# Stepwise changes to a minibinder against a DUF503 domain-containing protein

The target was a DUF503 domain-containing protein from the FCB group.

Target sequence: MRLDYSIGLVRAELYFRGARTLKDRRSHLRSLRDRLENMGFSVAQTGPPDIVSRTWLVAVTASGSRSMVGRNLDRARELLDQPVWELVFLSLDIMGDGETLPEWETS

Starting minibinder: MEQYKEALEQMLDAIEFLVKKGTEESIKKAKEYAEAFLAIFKEYRKKDPKLPEKVEKLIEEHVKSGDLLELVKILREILEKT

Structure prediction before any mutation:
């Protein structure tokens, strides 16, 4: 059953050009997090919380529709393309659904 | 809050699948998913403090050791209690 859905993973590293305070960074990150969560992602900010110019982000989504996950990953990429930061690393991954089925334990 | 628990459970499915597939590439990806799991788990713990802090260290240790199937088993049991 769980193998009948797709999982999308976003891993990103953002550089905040010109940012001088944690408050400035938090404002932009809250907006990004809210938008990703509204699309159905579960979001975590990772890495040292006191680095003003840089943050690391993970977002996860899942759906019974692989195409839906793919579209959500494309939209996440669009959300990450903002002028207030540089996207210095991005990894988008999709896995799962029934097509993965000769899994190790094949029925 | 429940969405985060579902995300964590789904990531465990991903990790288990990738480890059982057993290729060098799939094991590397499984470690990436395990690291992402830790990140989402930390966020989940902020919103549900009943989960023990020691679980984060457990995840870190198993990712380092590469014993990801045992990690999946333990974490599924922990998440069922929430």
């Amino acid at each position: 059953m769980r193998l009948d859905y797709s999982i999308g993973l976003v891993r990103a590293e953002l550089y905040f050009r010109g940012a001088r305070t944690l408050k400035d960074r938090r404002s932009h990150l809250r907006s990004l997090r809210d938008r990703l969560e509204n699309m159905g992602f579960s979001v975590a900010q990772t890495g040292p919380p006191d680095i003003v110019s840089r943050t690391w982000l993970v977002a996860v989504t899942a759906s019974g529709s692989r195409s839906m996950v793919g579209r959500n990953l494309d939209r996440a990429r669009e959300l990450l393309d903002q002028p207030v930061w540089e996207l210095v690393f991005l990894s988008l991954d999709i896995m799962g659904d029934g097509e993965t089925l000769p899994e190790w334990e094949t029925s | 809050m429940e969405q985060y628990k579902e995300a964590l459970e789904q990531m465990l499915d991903a990790i288990e699948f990738l480890v059982k597939k057993g290729t060098e590439e799939s094991i590397k990806k499984a470690k990436e998913y395990a690291e992402a799991f830790l990140a989402i788990f930390k966020e989940y713990r902020k919103k549900d403090p009943k989960l023990p802090e020691k679980v984060e260290k457990l995840i870190e240790e198993h990712v380092k050791s590469g014993d990801l199937l045992e990690l999946v088993k333990i974490l599924r049991e922990i998440l069922e209690k929430t």

All structures and binding effects described here were computed, not measured.

## Round 1: A7G

A7G was expected to reduce affinity. In the binder's first helix, Ala7 had grazed target Ser42 and Val60, whereas glycine made no lasting contact. Losing the methyl group may have cost both a little burial and some helix stability, so the starting design remained the parent.

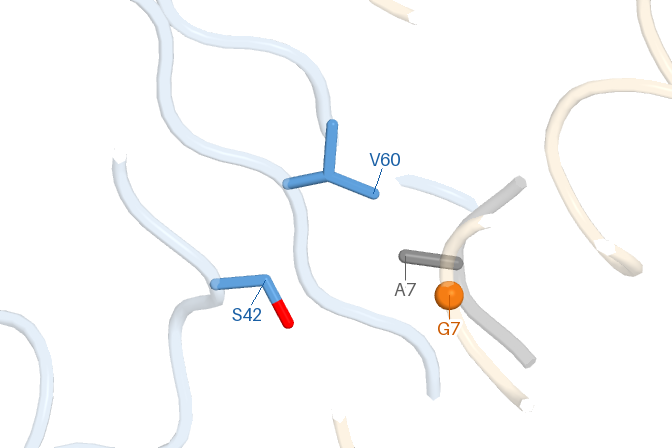
A7G near target Ser42 and Val60, with the old side chain in gray, the new in orange and target residues in blue. Each close-up shows one of several predicted models, with close polar atoms joined by dashes; a bond that most other predictions lack is treated as absent in the text.

## Round 2: I40F

Predicted affinity was essentially unchanged by I40F, and the swap was not kept. In the second helix, Ile40 had rested against target Val43, Ala44 and Val58, and phenylalanine also reached Ser42, Ala59 and Val60. Losses elsewhere, including the hydrogen bond from binder Tyr4 to target Glu37, may have offset the wider coverage.

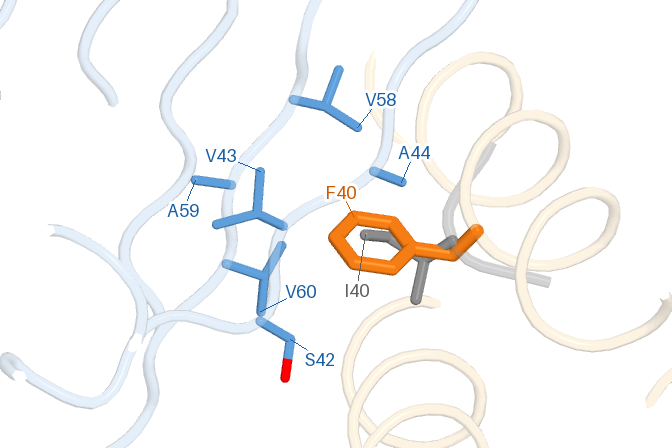
I40F with target Ser42, Val43, Ala44, Val58, Ala59 and Val60.

## Round 3: Y33W

Y33W was expected to enhance affinity, and this design became the parent. Tyr33, in the second helix, had lain against target Leu9 and Met95 and hydrogen-bonded to Asp93. Tryptophan kept these interactions and added close contact with Ile7 and Asp93. Its larger ring probably covered more of the hydrophobic strands while still offering a hydrogen-bond donor, although binder Glu32 now sat near the like-charged target Asp93.

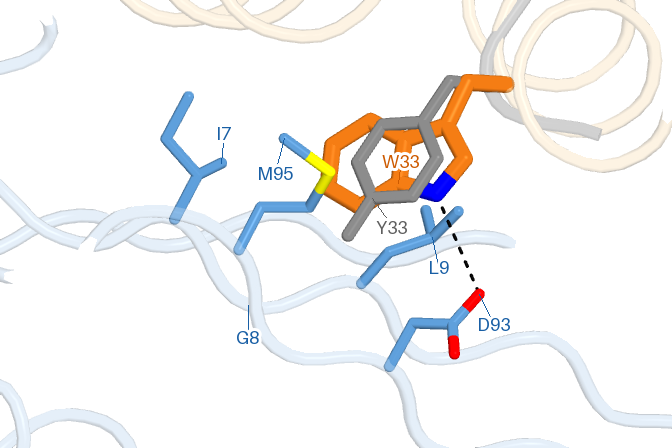
Y33W with target Ile7, Leu9, Asp93 and Met95.

## Round 4: Q10E

The next swap, Q10E, was expected to hurt binding and was dropped. Glutamate retained the first-helix glutamine's contacts with target Tyr5 and Ile7 and added Ala62. Placing a charge among these largely nonpolar neighbors may have cost more than the extra contact returned.

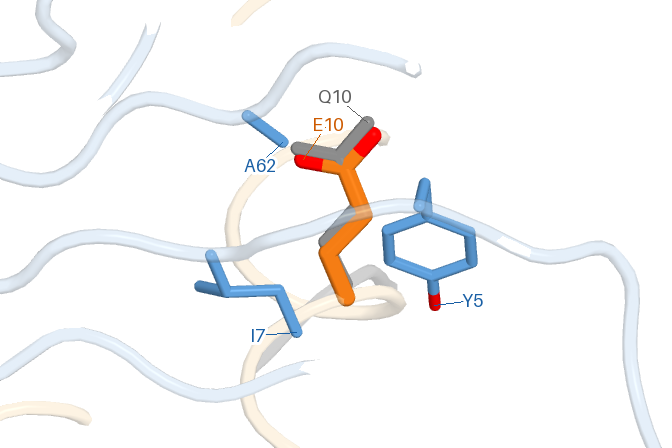
Q10E with target Tyr5, Ile7 and Ala62.

## Round 5: Q10P

Proline at the same position, Q10P, was also expected to reduce affinity, so glutamine stayed. It too touched target Tyr5, Ile7 and Ala62, but binder Gln3 lost its hydrogen bond to target Ser42, and binder Ala39 left target Val58. Proline lacks the backbone NH that a helix relies on, and distortion could explain these distant losses.

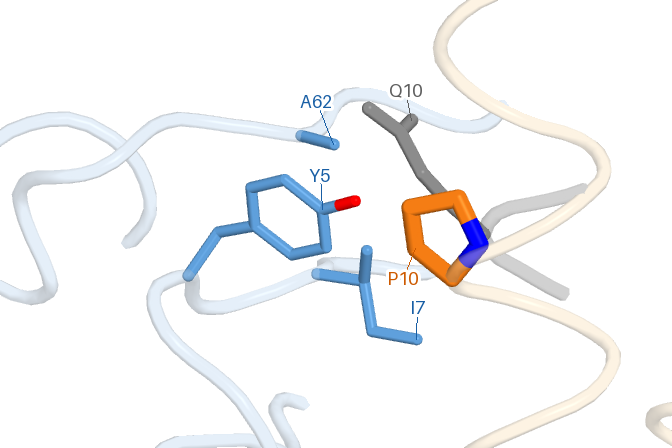
Q10P with target Tyr5, Ile7 and Ala62.

## Round 6: F17M

F17M was expected neither to help nor to hurt, and the parent stood. Phe17, in the first helix, had contacted target Met1 and Met95. Methionine kept Met95 and exchanged Met1 for Leu3, Gly96 and Glu99, suggesting that either hydrophobic side chain could serve here.

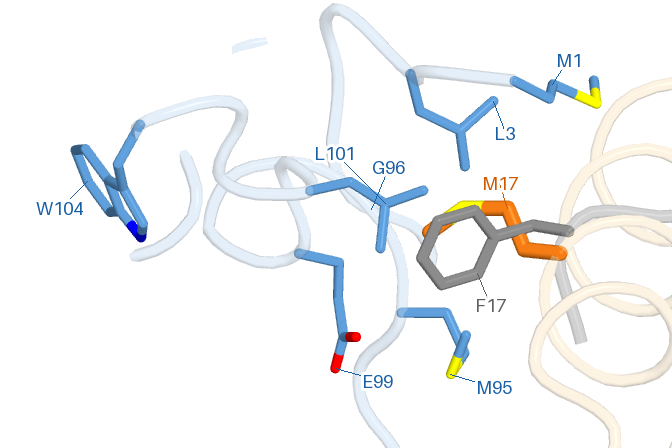
F17M with target Met1, Leu3, Met95, Gly96 and Glu99.

## Round 7: M11K

M11K was expected to reduce affinity sharply and was discarded. Met11, in the first helix, had nestled against target Val60. With lysine, the complex could not be modelled reliably, so its contacts were unknown. The cost of burying a charge against a hydrophobic strand was a plausible cause.

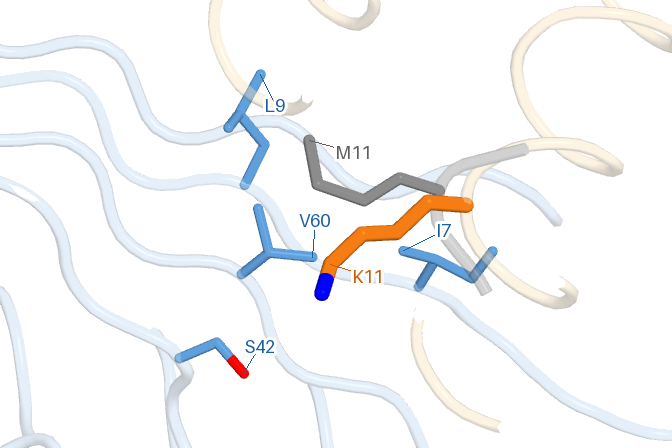
M11K near target Ile7, Leu9, Ser42 and Val60.

## Round 8: K20F

No real change in affinity was predicted for K20F, which was not retained. Lys20, late in the first helix, had no persistent partner on the target. Phenylalanine reached target Met1, and binder Phe17 picked up target Leu3, but contacts with this possibly mobile chain end seemed to be worth little.

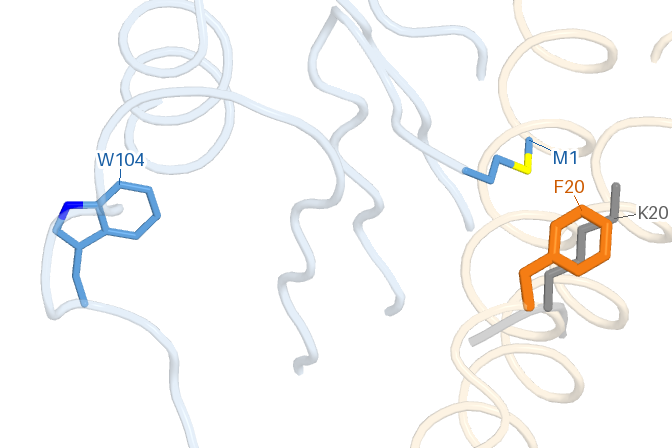
K20F near target Met1 and Trp104.

## Round 9: A14F

A14F was expected to hurt binding badly, leaving the parent in place. Ala14, in the first helix, had only brushed target Ile7 and Met95. Phenylalanine pressed against both, plus Tyr5 and Gly96, while binder Phe17 lost its hold on target Met95. The ring was probably too bulky for the space.

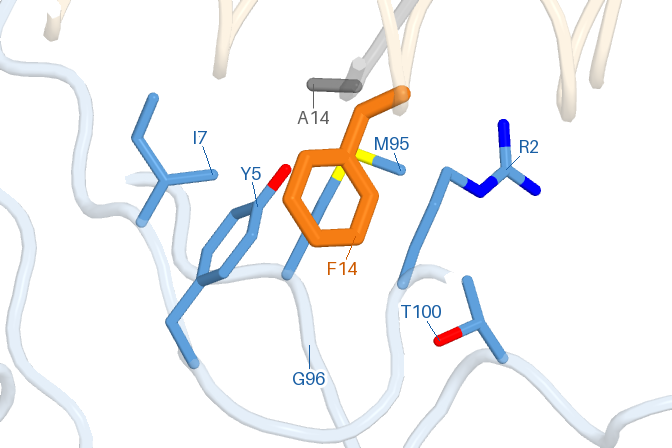
A14F with target Tyr5, Ile7, Met95 and Gly96.

## Round 10: A14V

The smaller swap A14V was expected to leave affinity about level and was not adopted. Valine firmed up alanine's light contacts with target Ile7 and Met95, while binder Lys47 drew near the like-charged target Arg33. The site apparently had room for modest growth but offered no net reward.

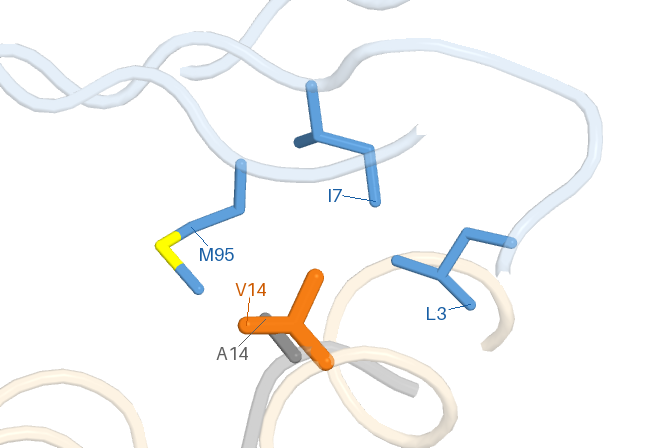
A14V with target Leu3, Ile7 and Met95.

## Round 11: W33M

A large drop in affinity was predicted for W33M, so tryptophan stayed. Methionine still touched target Ile7 and Met95 but gave up Leu9 and Asp93, including the hydrogen bond. Binder Phe17 and Leu18 also lost target Met95, and a new salt bridge from binder Lys21 to target Glu99 did not compensate. The position seemed to need a broad ring bearing a donor, as both tyrosine and tryptophan had provided.

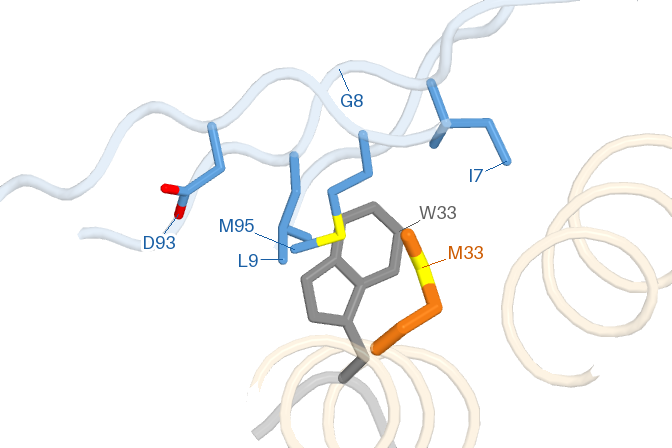
W33M with target Ile7, Leu9, Asp93 and Met95.

## Round 12: Y4M

Y4M was expected to hurt binding and was set aside. Early in the first helix, Tyr4 had lain over target Ser42 and Val43, hydrogen-bonding to Glu37 and the Val43 backbone. Methionine merely skimmed Ser42, and the missing ring and hydroxyl likely accounted for the decline.

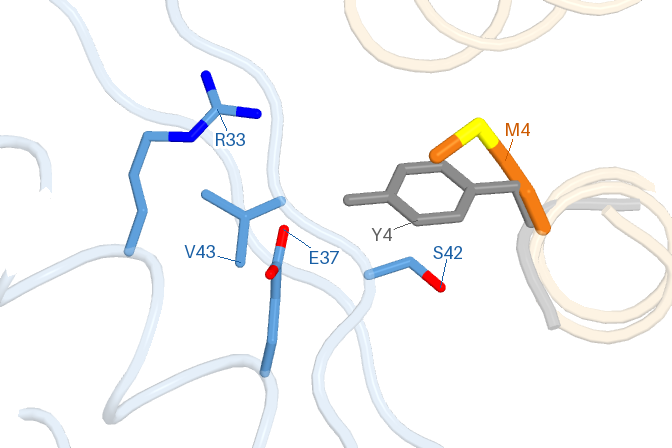
Y4M with target Arg33, Glu37, Ser42 and Val43.

## Round 13: D13I

With D13I, affinity was expected to fall steeply, and the parent was kept. Asp13, in the first helix, had hydrogen-bonded to target Tyr5, while isoleucine touched Leu3 instead. The contacts from binder Gln3 to target Ser42 and binder Ala39 to target Val58 also disappeared, hinting that aspartate had helped to position the binder.

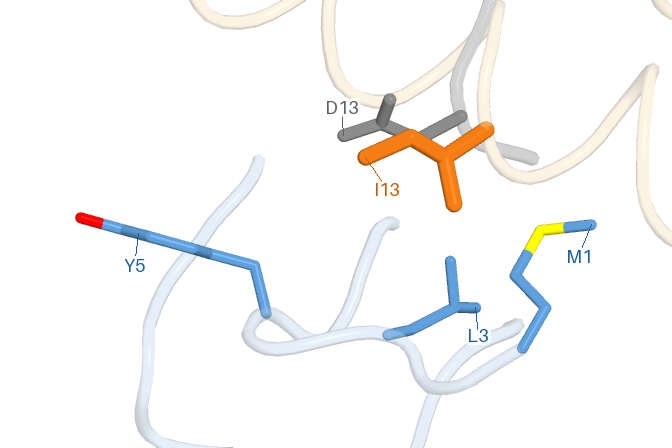
D13I with target Met1, Leu3 and Tyr5.

## Round 14: K21E

The charge reversal K21E was expected to make little difference and was not carried forward. Lys21, late in the first helix, had only glanced off target Trp104, and glutamate found no regular partner. The position was probably too peripheral for its charge to matter.

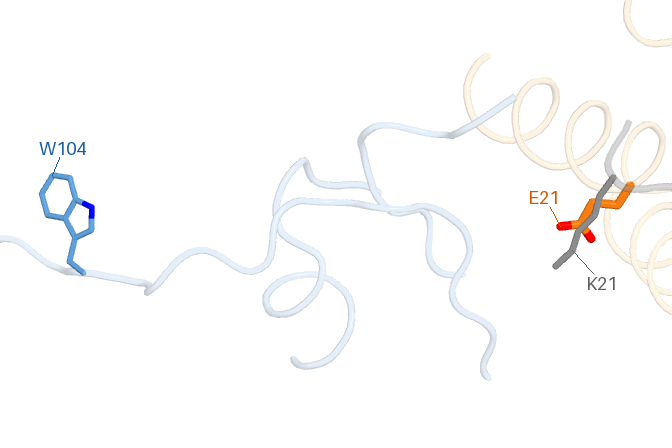
K21E near target Trp104.

## Round 15: Q3R

Q3R was expected to help binding, and it joined Y33W in the new parent. Near the start of the first helix, Gln3 had hydrogen-bonded to target Ser42 and the Phe41 backbone. Arginine bonded to the backbones of both Glu37 and Phe41 while lying along Gly40 and Ser42. Its length and multiple donors probably suited the carbonyls exposed where the target's helix turned into a strand.

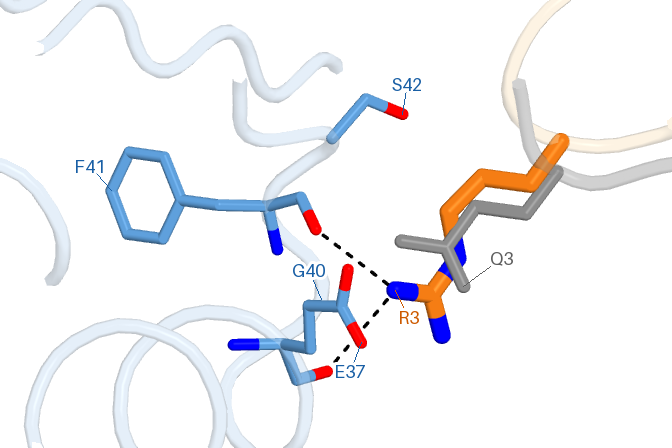
Q3R with target Glu37, Gly40, Phe41 and Ser42.

## Round 16: K47G

K47G was expected to have no appreciable effect on affinity, and lysine was retained. Neither residue made sustained contact with the target from this binder loop, consistent with a position outside the interface.

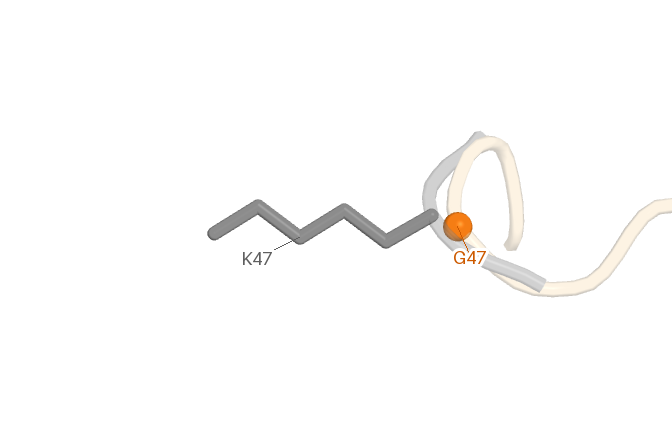
K47G, with no target residue close enough to be drawn.

## Round 17: Y4S

Y4S was expected to reduce affinity and was rejected. In this parent, Tyr4 had hydrogen-bonded to target Arg33, Glu37 and the Val43 backbone while covering Ser42 and Val43. Serine managed only a hydrogen bond to Ser42, and binder Arg3 lost its bonds to the target backbone. Together with Y4M, this suggested that the site needed a hydroxyl held out on a ring.

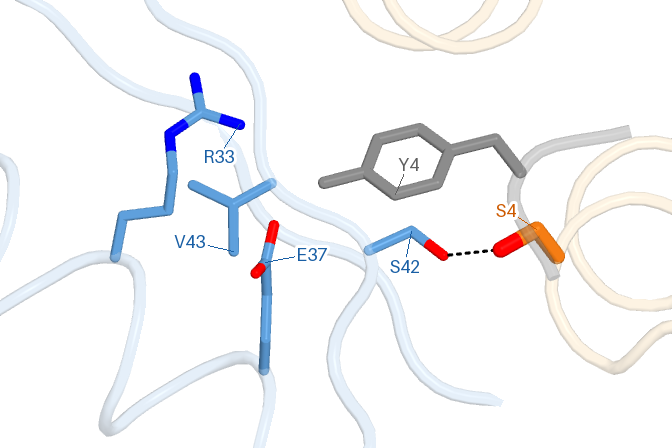
Y4S with target Arg33, Glu37, Ser42 and Val43.

## The final design: Q3R/Y33W

The best design carried Q3R/Y33W. Its interface was modelled with confidence, and it was expected to enhance affinity greatly over the starting design.

Final minibinder: MERYKEALEQMLDAIEFLVKKGTEESIKKAKEWAEAFLAIFKEYRKKDPKLPEKVEKLIEEHVKSGDLLELVKILREILEKT

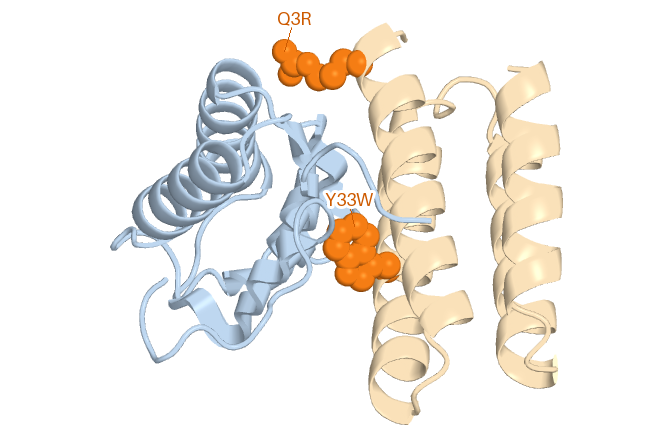
The final complex, with the target in pale blue, the binder in pale orange and the Q3R/Y33W side chains as orange spheres.

## What the predictions favored

At binder position 33, the predictions favored a large aromatic hydrogen-bond donor, best supplied by tryptophan, covering target Ile7, Leu9 and Met95 and bonding to Asp93. Around target Glu37 to Val43, they favored binder Arg3 for backbone hydrogen bonds and Tyr4 for its ring and hydroxyl.

Between these anchors, they favored hydrophobic binder Met11 against target Val60, neutral Gln10 against target Tyr5 and Ile7, and Asp13 bonded to target Tyr5. Binder position 14 suited alanine or valine, while 17 and 40 each tolerated a second hydrophobic residue. Salt bridges from binder Lys29, Glu32 and Glu43 to target Asp93, Arg11 and Arg33, respectively, were also present, though never probed by a swap.

The changes to avoid were glycine or proline within the first helix, charges at binder positions 10 and 11, bulk at 14, and removal of the hydrogen-bonding groups at 4, 13 and 33. Swaps at 20, 21 and 47 made little predicted difference, and added contacts alone did not guarantee a gain.